The nanobody covered a mostly helical surface, edged by loops, on an archaeal DUF211 domain-containing protein. All structures and outcomes described here came from computation, and none was measured.

Target: MFIASYSKKHDVRHNVYIQRMVIDVLKPREVDIIEFSKALGSVDGINEVTTSVTEVDVKTETVKVTVKGSNIDFNIVMKVIEGYGAVIRSIDEVSVSK

Starting nanobody: EVQLVESGGGLVQAGGSLRLSCAASGSYTLGDFLRWYRQAPGKQRELVASILGASNIRYVDSVKGRFTISRDNAENTLYLQMNSLKPEDTAVYYCWDLPLYTGNAEYWGQGTQVTVSS

Residues were numbered sequentially along each chain, without an antibody numbering scheme. All mutations were in the nanobody.

## Mutant 1

E106->L replaced a CDR3 glutamate that formed a salt bridge with target K79. Versus the parent sequence, the mutant was predicted to bind worse. It could not be placed confidently on the target. Leucine carries no charge, so losing the ion pair was the likely cost.

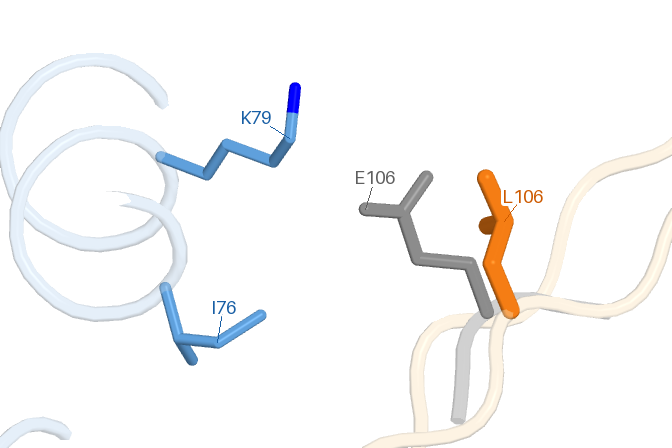
E106->L near target I76 and K79, with the old side chain gray, the new one orange and target residues blue. Dashes in these pictures mark polar contacts in a single prediction; the text follows the consensus of the predictions, so the two can differ.

## Mutant 2

In R58->K + T102->S + G103->R, the CDR2 arginine had hydrogen-bonded to the backbone of target Y84 and packed against Y84 and G85. In CDR3, T102 had no steady contact and G103 grazed target D44. In a word, predicted binding was worse. No reliable pose emerged, and no single mutation could be blamed.

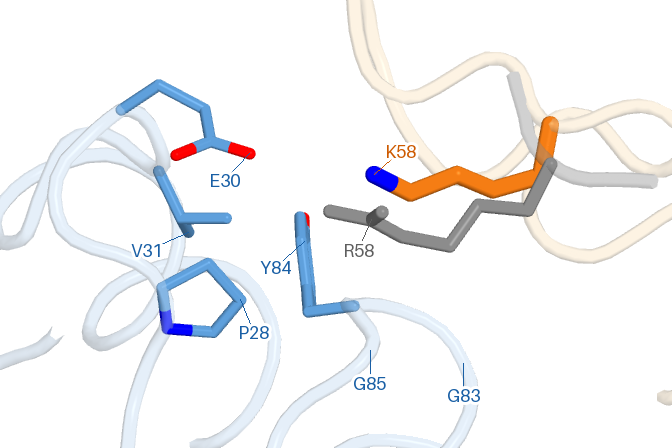
R58->K near target G83, Y84 and G85.

## Mutant 3

R58->H changed only the arginine lying against target Y84 and G85. The nanobody's modelled grip loosened, and its placement became uncertain. Histidine may have lost the arginine's backbone hydrogen bond without offering anything in exchange.

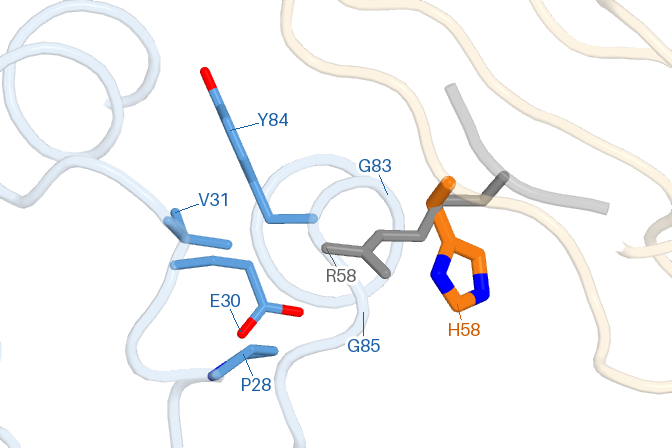
R58->H near target V31, Y84 and G85.

## Mutant 4

R35->K + G103->N altered two marginal contacts: R35 in CDR1 brushed target K79 and G83, and G103 brushed target D44. Predicted binding went down. No dependable pose was found, and such faint contacts did not explain the loss.

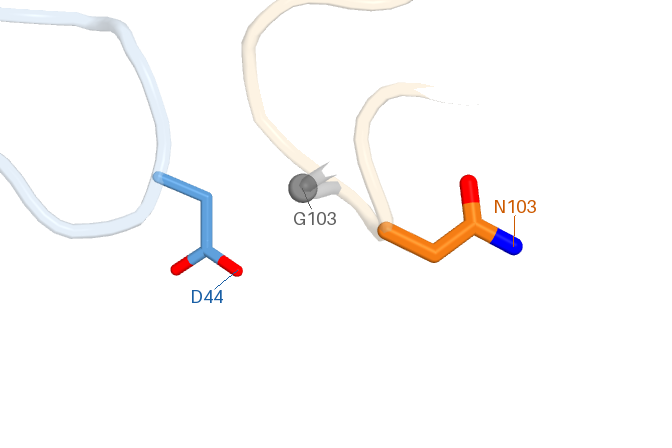
G103->N beside target D44.

## Mutant 5

N56->T + G103->K replaced the glycine near target D44 and a CDR2 asparagine that hydrogen-bonded to the backbone of target G83 and packed on Y84. The mutant was expected to bind worse than the parent sequence, and its pose was unresolved. Every mutant so far that enlarged G103 had failed, although each carried other changes.

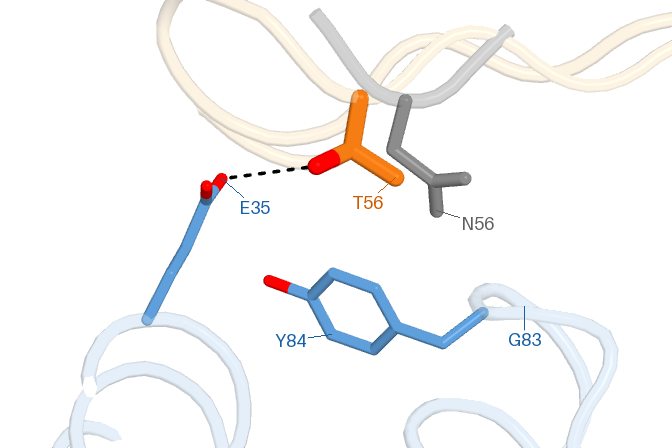
N56->T near target E35, G83 and Y84.

## Mutant 6

R58->V put a small, branched hydrophobic residue in place of the arginine bonded to the backbone of target Y84. The prediction, in a word, was better, and this became the parent sequence.

V58 only grazed target E82 and G83, but the nanobody shifted. Binder R35 now packed on target K79, and binder Y101 on target K38 and A39, while binder N56 lost its hydrogen bond to target G83. Valine, more compact and less polar than lysine or histidine, perhaps allowed a seating that they did not.

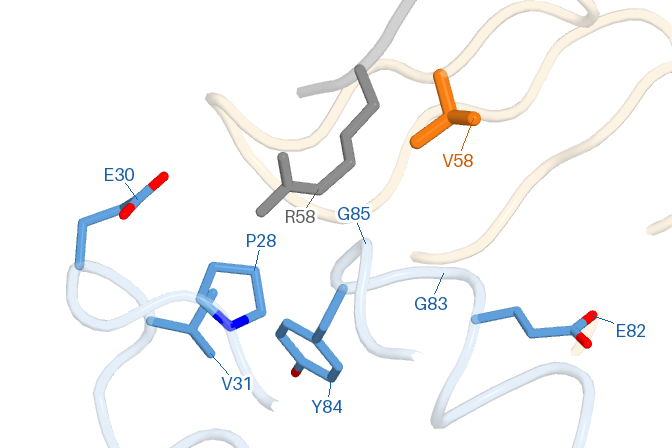
R58->V near target E82, G83, Y84 and G85.

## Mutant 7

L52->M altered a CDR2 leucine packed against target G83 and Y84. The computed grip slackened, with no trustworthy pose. Flexible methionine may have fitted this arrangement less well than leucine, though the contacts could not establish that.

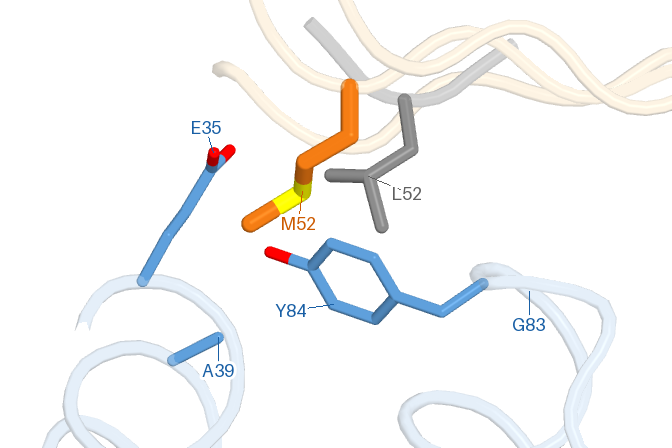
L52->M near target A39, G83 and Y84.

## Mutant 8

F33->W + R35->Y + Y101->S changed three contacts. F33 in CDR1 had packed on target K79, V80 and G83, and R35 on target K79, with a hydrogen bond to its backbone. Y101 had lain against target K38, A39 and S42, its backbone hydrogen-bonded to S42. Predicted binding stayed about level, and the parent sequence was retained.

In a shifted pose, W33 met target A39 and S42, Y35 kept the K79 contacts and added G83, and S101 grazed target D44. Binder S50 and V58 gained contact with target G83, while binder L98 left target I76. Gains and losses apparently cancelled.

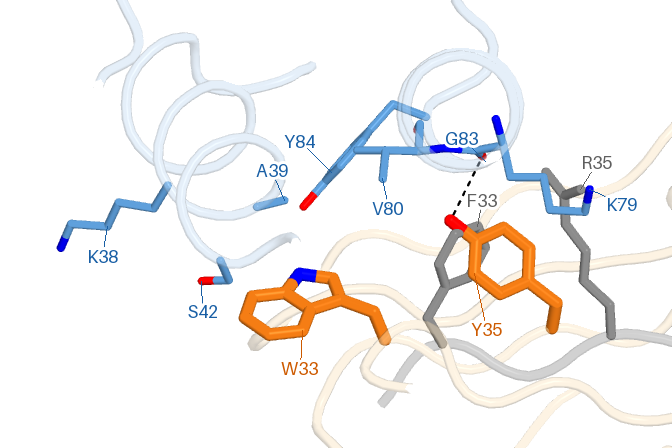
F33->W + R35->Y near target A39, S42, K79 and G83.

## Mutant 9

L98->F + Y101->G enlarged the CDR3 leucine on target I76 and removed the tyrosine side chain from target K38, A39 and S42. Against the parent sequence, this mutant was predicted to bind better, and both mutations were carried forward.

F98 still packed on target I76, and G101 made a backbone-to-backbone hydrogen bond with target S42. Binder N104 newly packed on target D44 and I76 and bonded to the D44 backbone. Glycine may have let the loop settle while phenylalanine covered hydrophobic surface, but their contributions were not separated.

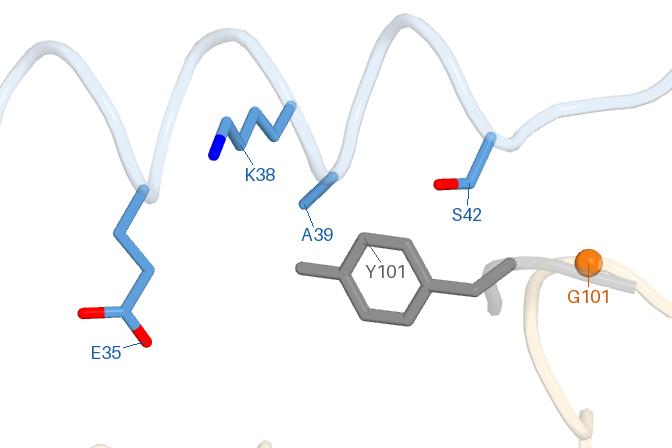
Y101->G near target K38, A39 and S42.

## Mutant 10

In N56->D + G101->P + G103->R, N56 had packed on target Y84, G101 had bonded to the backbone of target S42, and G103 had grazed target D44. The predicted outcome was much worse, without a credible pose. Proline lacks an amide hydrogen and stiffens the backbone, which could have disrupted the loop, although the new charges were also suspects.

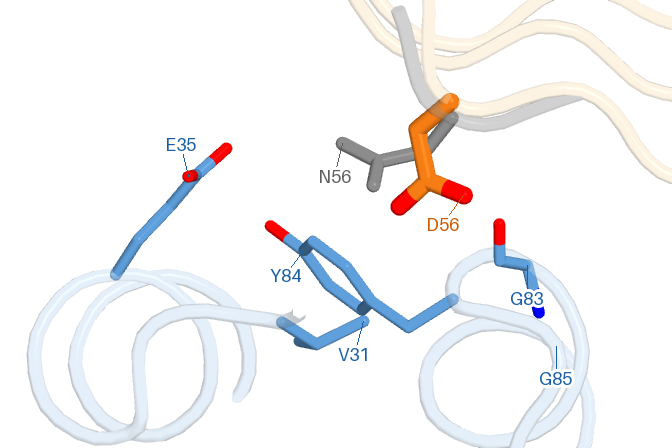
N56->D near target G83 and Y84, with the mutant laid onto the parent sequence's pose.

## Mutant 11

L100->F + E106->W replaced a leucine on target A39 and the glutamate paired with target K79. The modelled hold weakened greatly, and the pose was uncertain. As with leucine at 106, the salt bridge became impossible, and two bulky rings may also have crowded the interface.

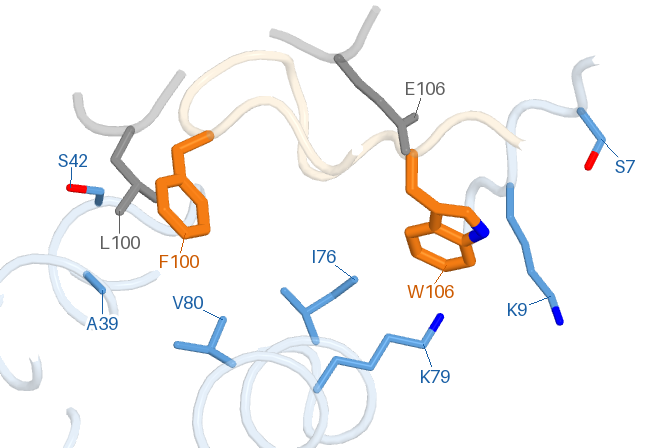
L100->F + E106->W near target A39, S42, I76 and K79.

## Mutant 12

In R35->V + L52->M + A54->G, R35 had packed on target K79 and bonded to its backbone, L52 had rested on target G83 and Y84, and A54 had no steady contact. Predicted binding rose sharply, giving a new parent sequence.

Neither V35 nor G54 made steady contact, but as the nanobody shifted, M52 reached target V80 as well as G83 and Y84. Binder S50 packed on target G83 and bonded to its backbone. Binder F33 traded target K79 for A39, and binder G101 lost its bond to target S42. Because L52->M had failed alone in an earlier background, its value probably depended on its surroundings. Removing an arginine beside the positive target K79 may also have helped.

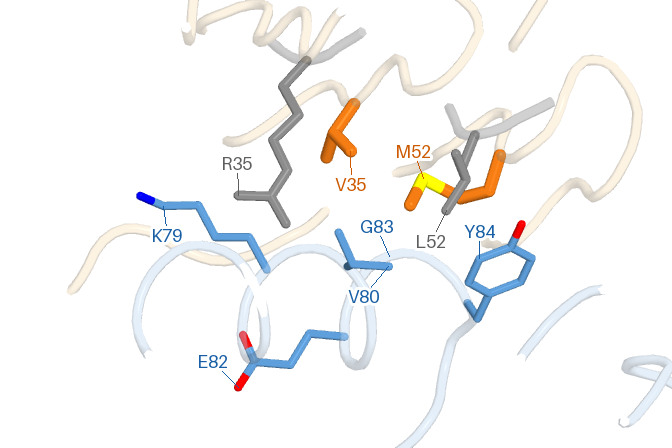
L52->M + R35->V near target K79, V80, G83 and Y84.

## Mutant 13

S50->G removed the CDR2 hydroxyl-bearing side chain that packed on target G83 and hydrogen-bonded to its backbone. Compared with the parent sequence, the mutant was predicted to bind far worse. G50 scarcely reached the target glycine, suggesting that this small contact mattered greatly.

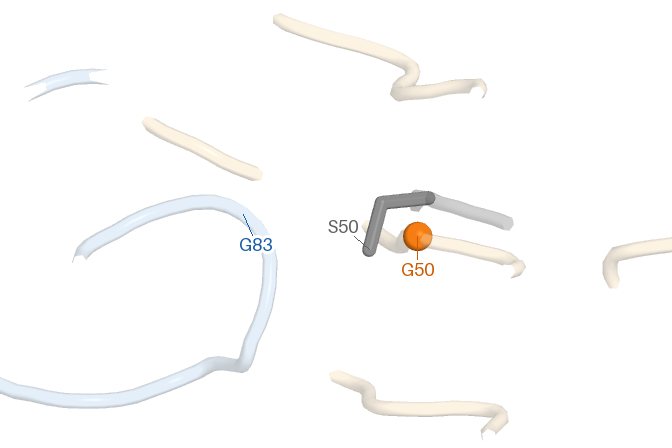
S50->G beside target G83.

## Mutant 14

S50->N put a larger polar residue at the same contact with target G83. In short, computed binding was far worse.

N50 kept the hydrogen bond but not the packing, and the nanobody moved. Binder M52 left target V80, and binder V58 left target Y84 and G85, despite new contacts from binder F33, V35 and L47. A hydrogen bond was apparently insufficient without serine's close fit.

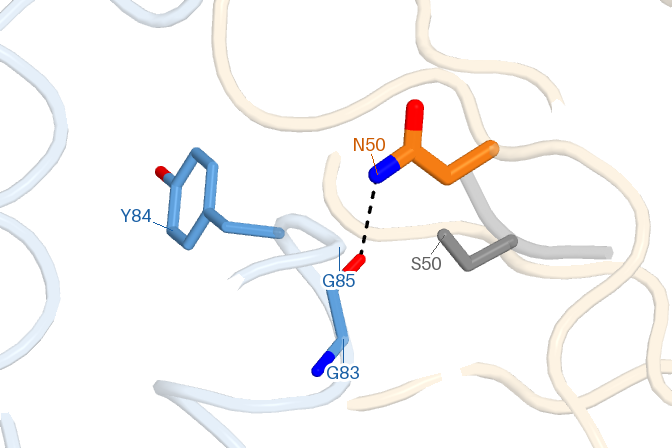
S50->N near target G83, Y84 and G85.

## Mutant 15

S50->I + L100->P replaced the serine on target G83 and a leucine now resting on target S42. The predicted grip loosened markedly, and no pose was convincing. Isoleucine offered neither serine's small size nor its hydroxyl, and proline may additionally have distorted CDR3.

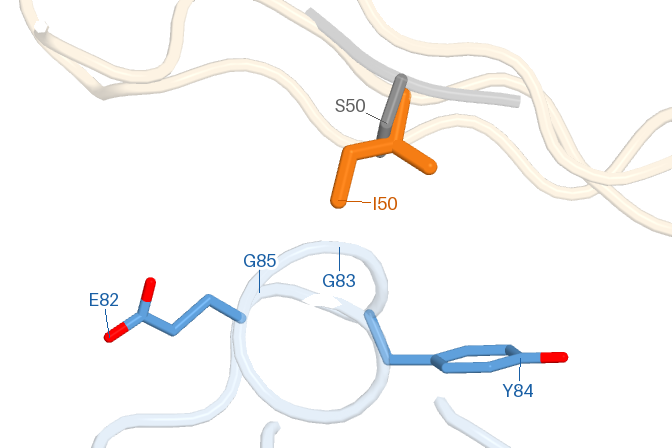
S50->I near target G83 and Y84, with the mutant superimposed on the parent sequence's pose.

## Mutant 16

In M52->D + G53->K + G103->S, M52 had covered target V80, G83 and Y84, G53 had brushed target E35 and Y84, and G103 had bonded to target D44 through its backbone. Expected binding fell steeply.

In a shifted pose, D52 packed on and hydrogen-bonded to target Y84 but lay near the like-charged target E35. K53 found no steady partner, and S103 only grazed target D44. Charge repulsion and lost hydrophobic packing plausibly contributed.

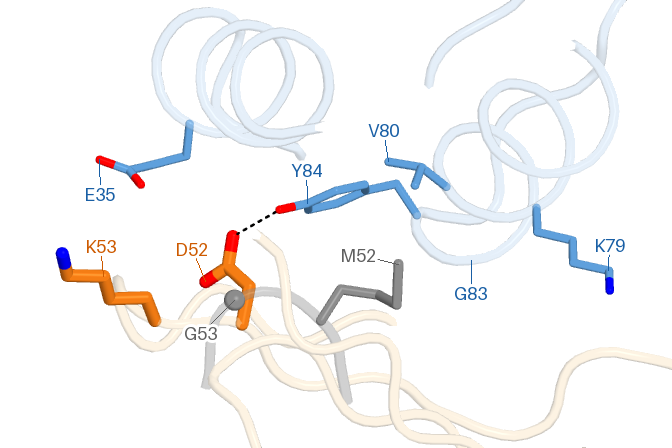
M52->D + G53->K near target E35, V80 and Y84.

## Mutant 17

L100->Y + G103->S + E106->D changed the leucine on target S42, the glycine bonded to target D44, and the glutamate that packed on target I76 and paired with K79. The mutant was modelled as binding far worse than the parent sequence, with no secure placement. Aspartate kept the charge but may have been too short, though the other mutations clouded that inference.

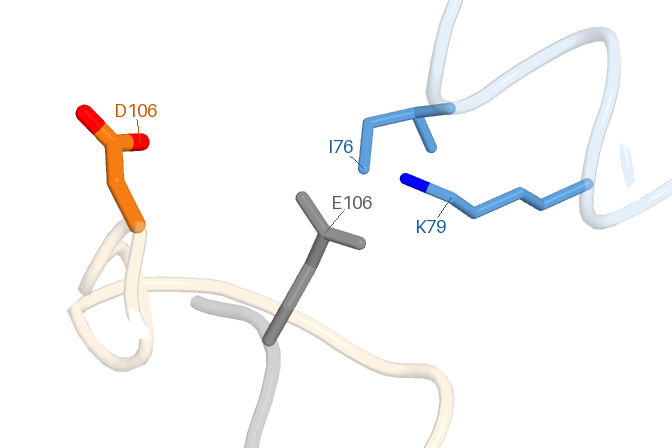
E106->D near target I76 and K79, with the mutant overlaid on the parent sequence's pose.

## Mutant 18

T102->S + N104->A replaced a threonine that grazed target D44 and an asparagine that packed on D44 and bonded to its backbone. The prediction, put briefly, was much worse. The pose shifted, and both new residues merely brushed that aspartate. Losing the asparagine's hydrogen bond was the likelier cause, although it was not tested alone.

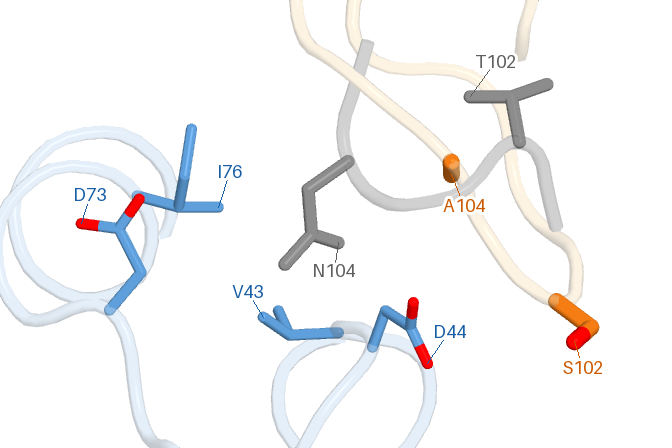
N104->A + T102->S near target V43, D44 and I76.

## Mutant 19

F33->S + G53->S + G103->S replaced the ring on target A39 and V80, the glycine near target E35 and Y84, and the glycine bonded to target D44. The computed grip became much looser.

S33 had no steady contact and S103 lost the bond to target D44, although the S53 backbone bonded to target Y84. As the nanobody shifted, binder S50, M52 and V58 each lost packing. The ring may have helped seat those CDR2 residues.

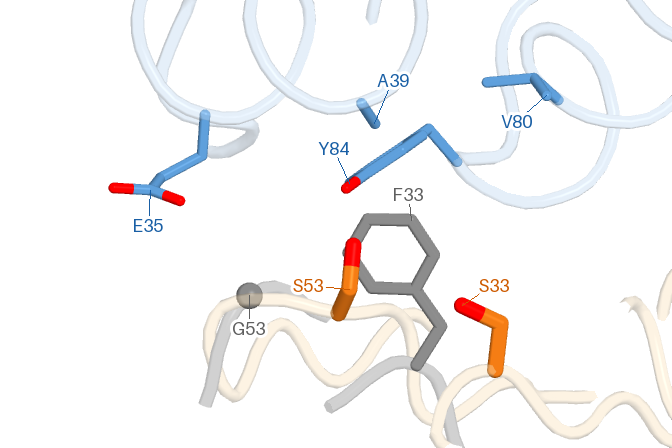
G53->S + F33->S near target E35, A39, V80 and Y84.

## The resulting nanobody

Mutant 12 was the best overall, carrying R35->V + L52->M + A54->G + R58->V + L98->F + Y101->G. It was predicted to bind far better than the starting nanobody, with a confidently modelled interface.

Final nanobody: EVQLVESGGGLVQAGGSLRLSCAASGSYTLGDFLVWYRQAPGKQRELVASIMGGSNIVYVDSVKGRFTISRDNAENTLYLQMNSLKPEDTAVYYCWDFPLGTGNAEYWGQGTQVTVSS

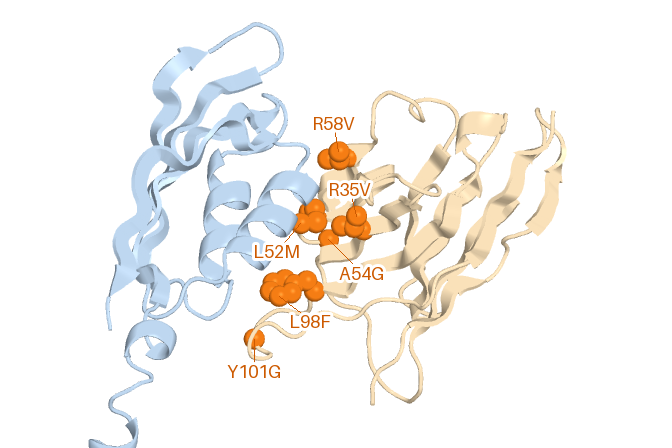
The final complex, with the target pale blue, the nanobody pale orange and side chains differing from the start as orange spheres.

The predictions favored hydrophobic cover for the target's helices: binder F33 on target A39 and V80, F98 on V43, I76 and V80, M52 on V80, G83 and Y84, and L100 on S42. Compact binder V58 lay on target Y84 and G85, with N56 also against Y84. Target K79 was best served by a glutamate at binder position 106, with binder W96 and W108 packed against the lysine. The target's backbone favored small polar partners, binder S50 at G83 and N104 at D44, while the backbone of binder G103 also bonded to D44.

The predictions argued most directly against replacing binder S50 or removing the charge of binder E106. Less certainly, since these changes came in combinations, they disfavored side chains at binder position 103, proline or added bulk at 100, proline at 101, and an acidic residue facing target E35.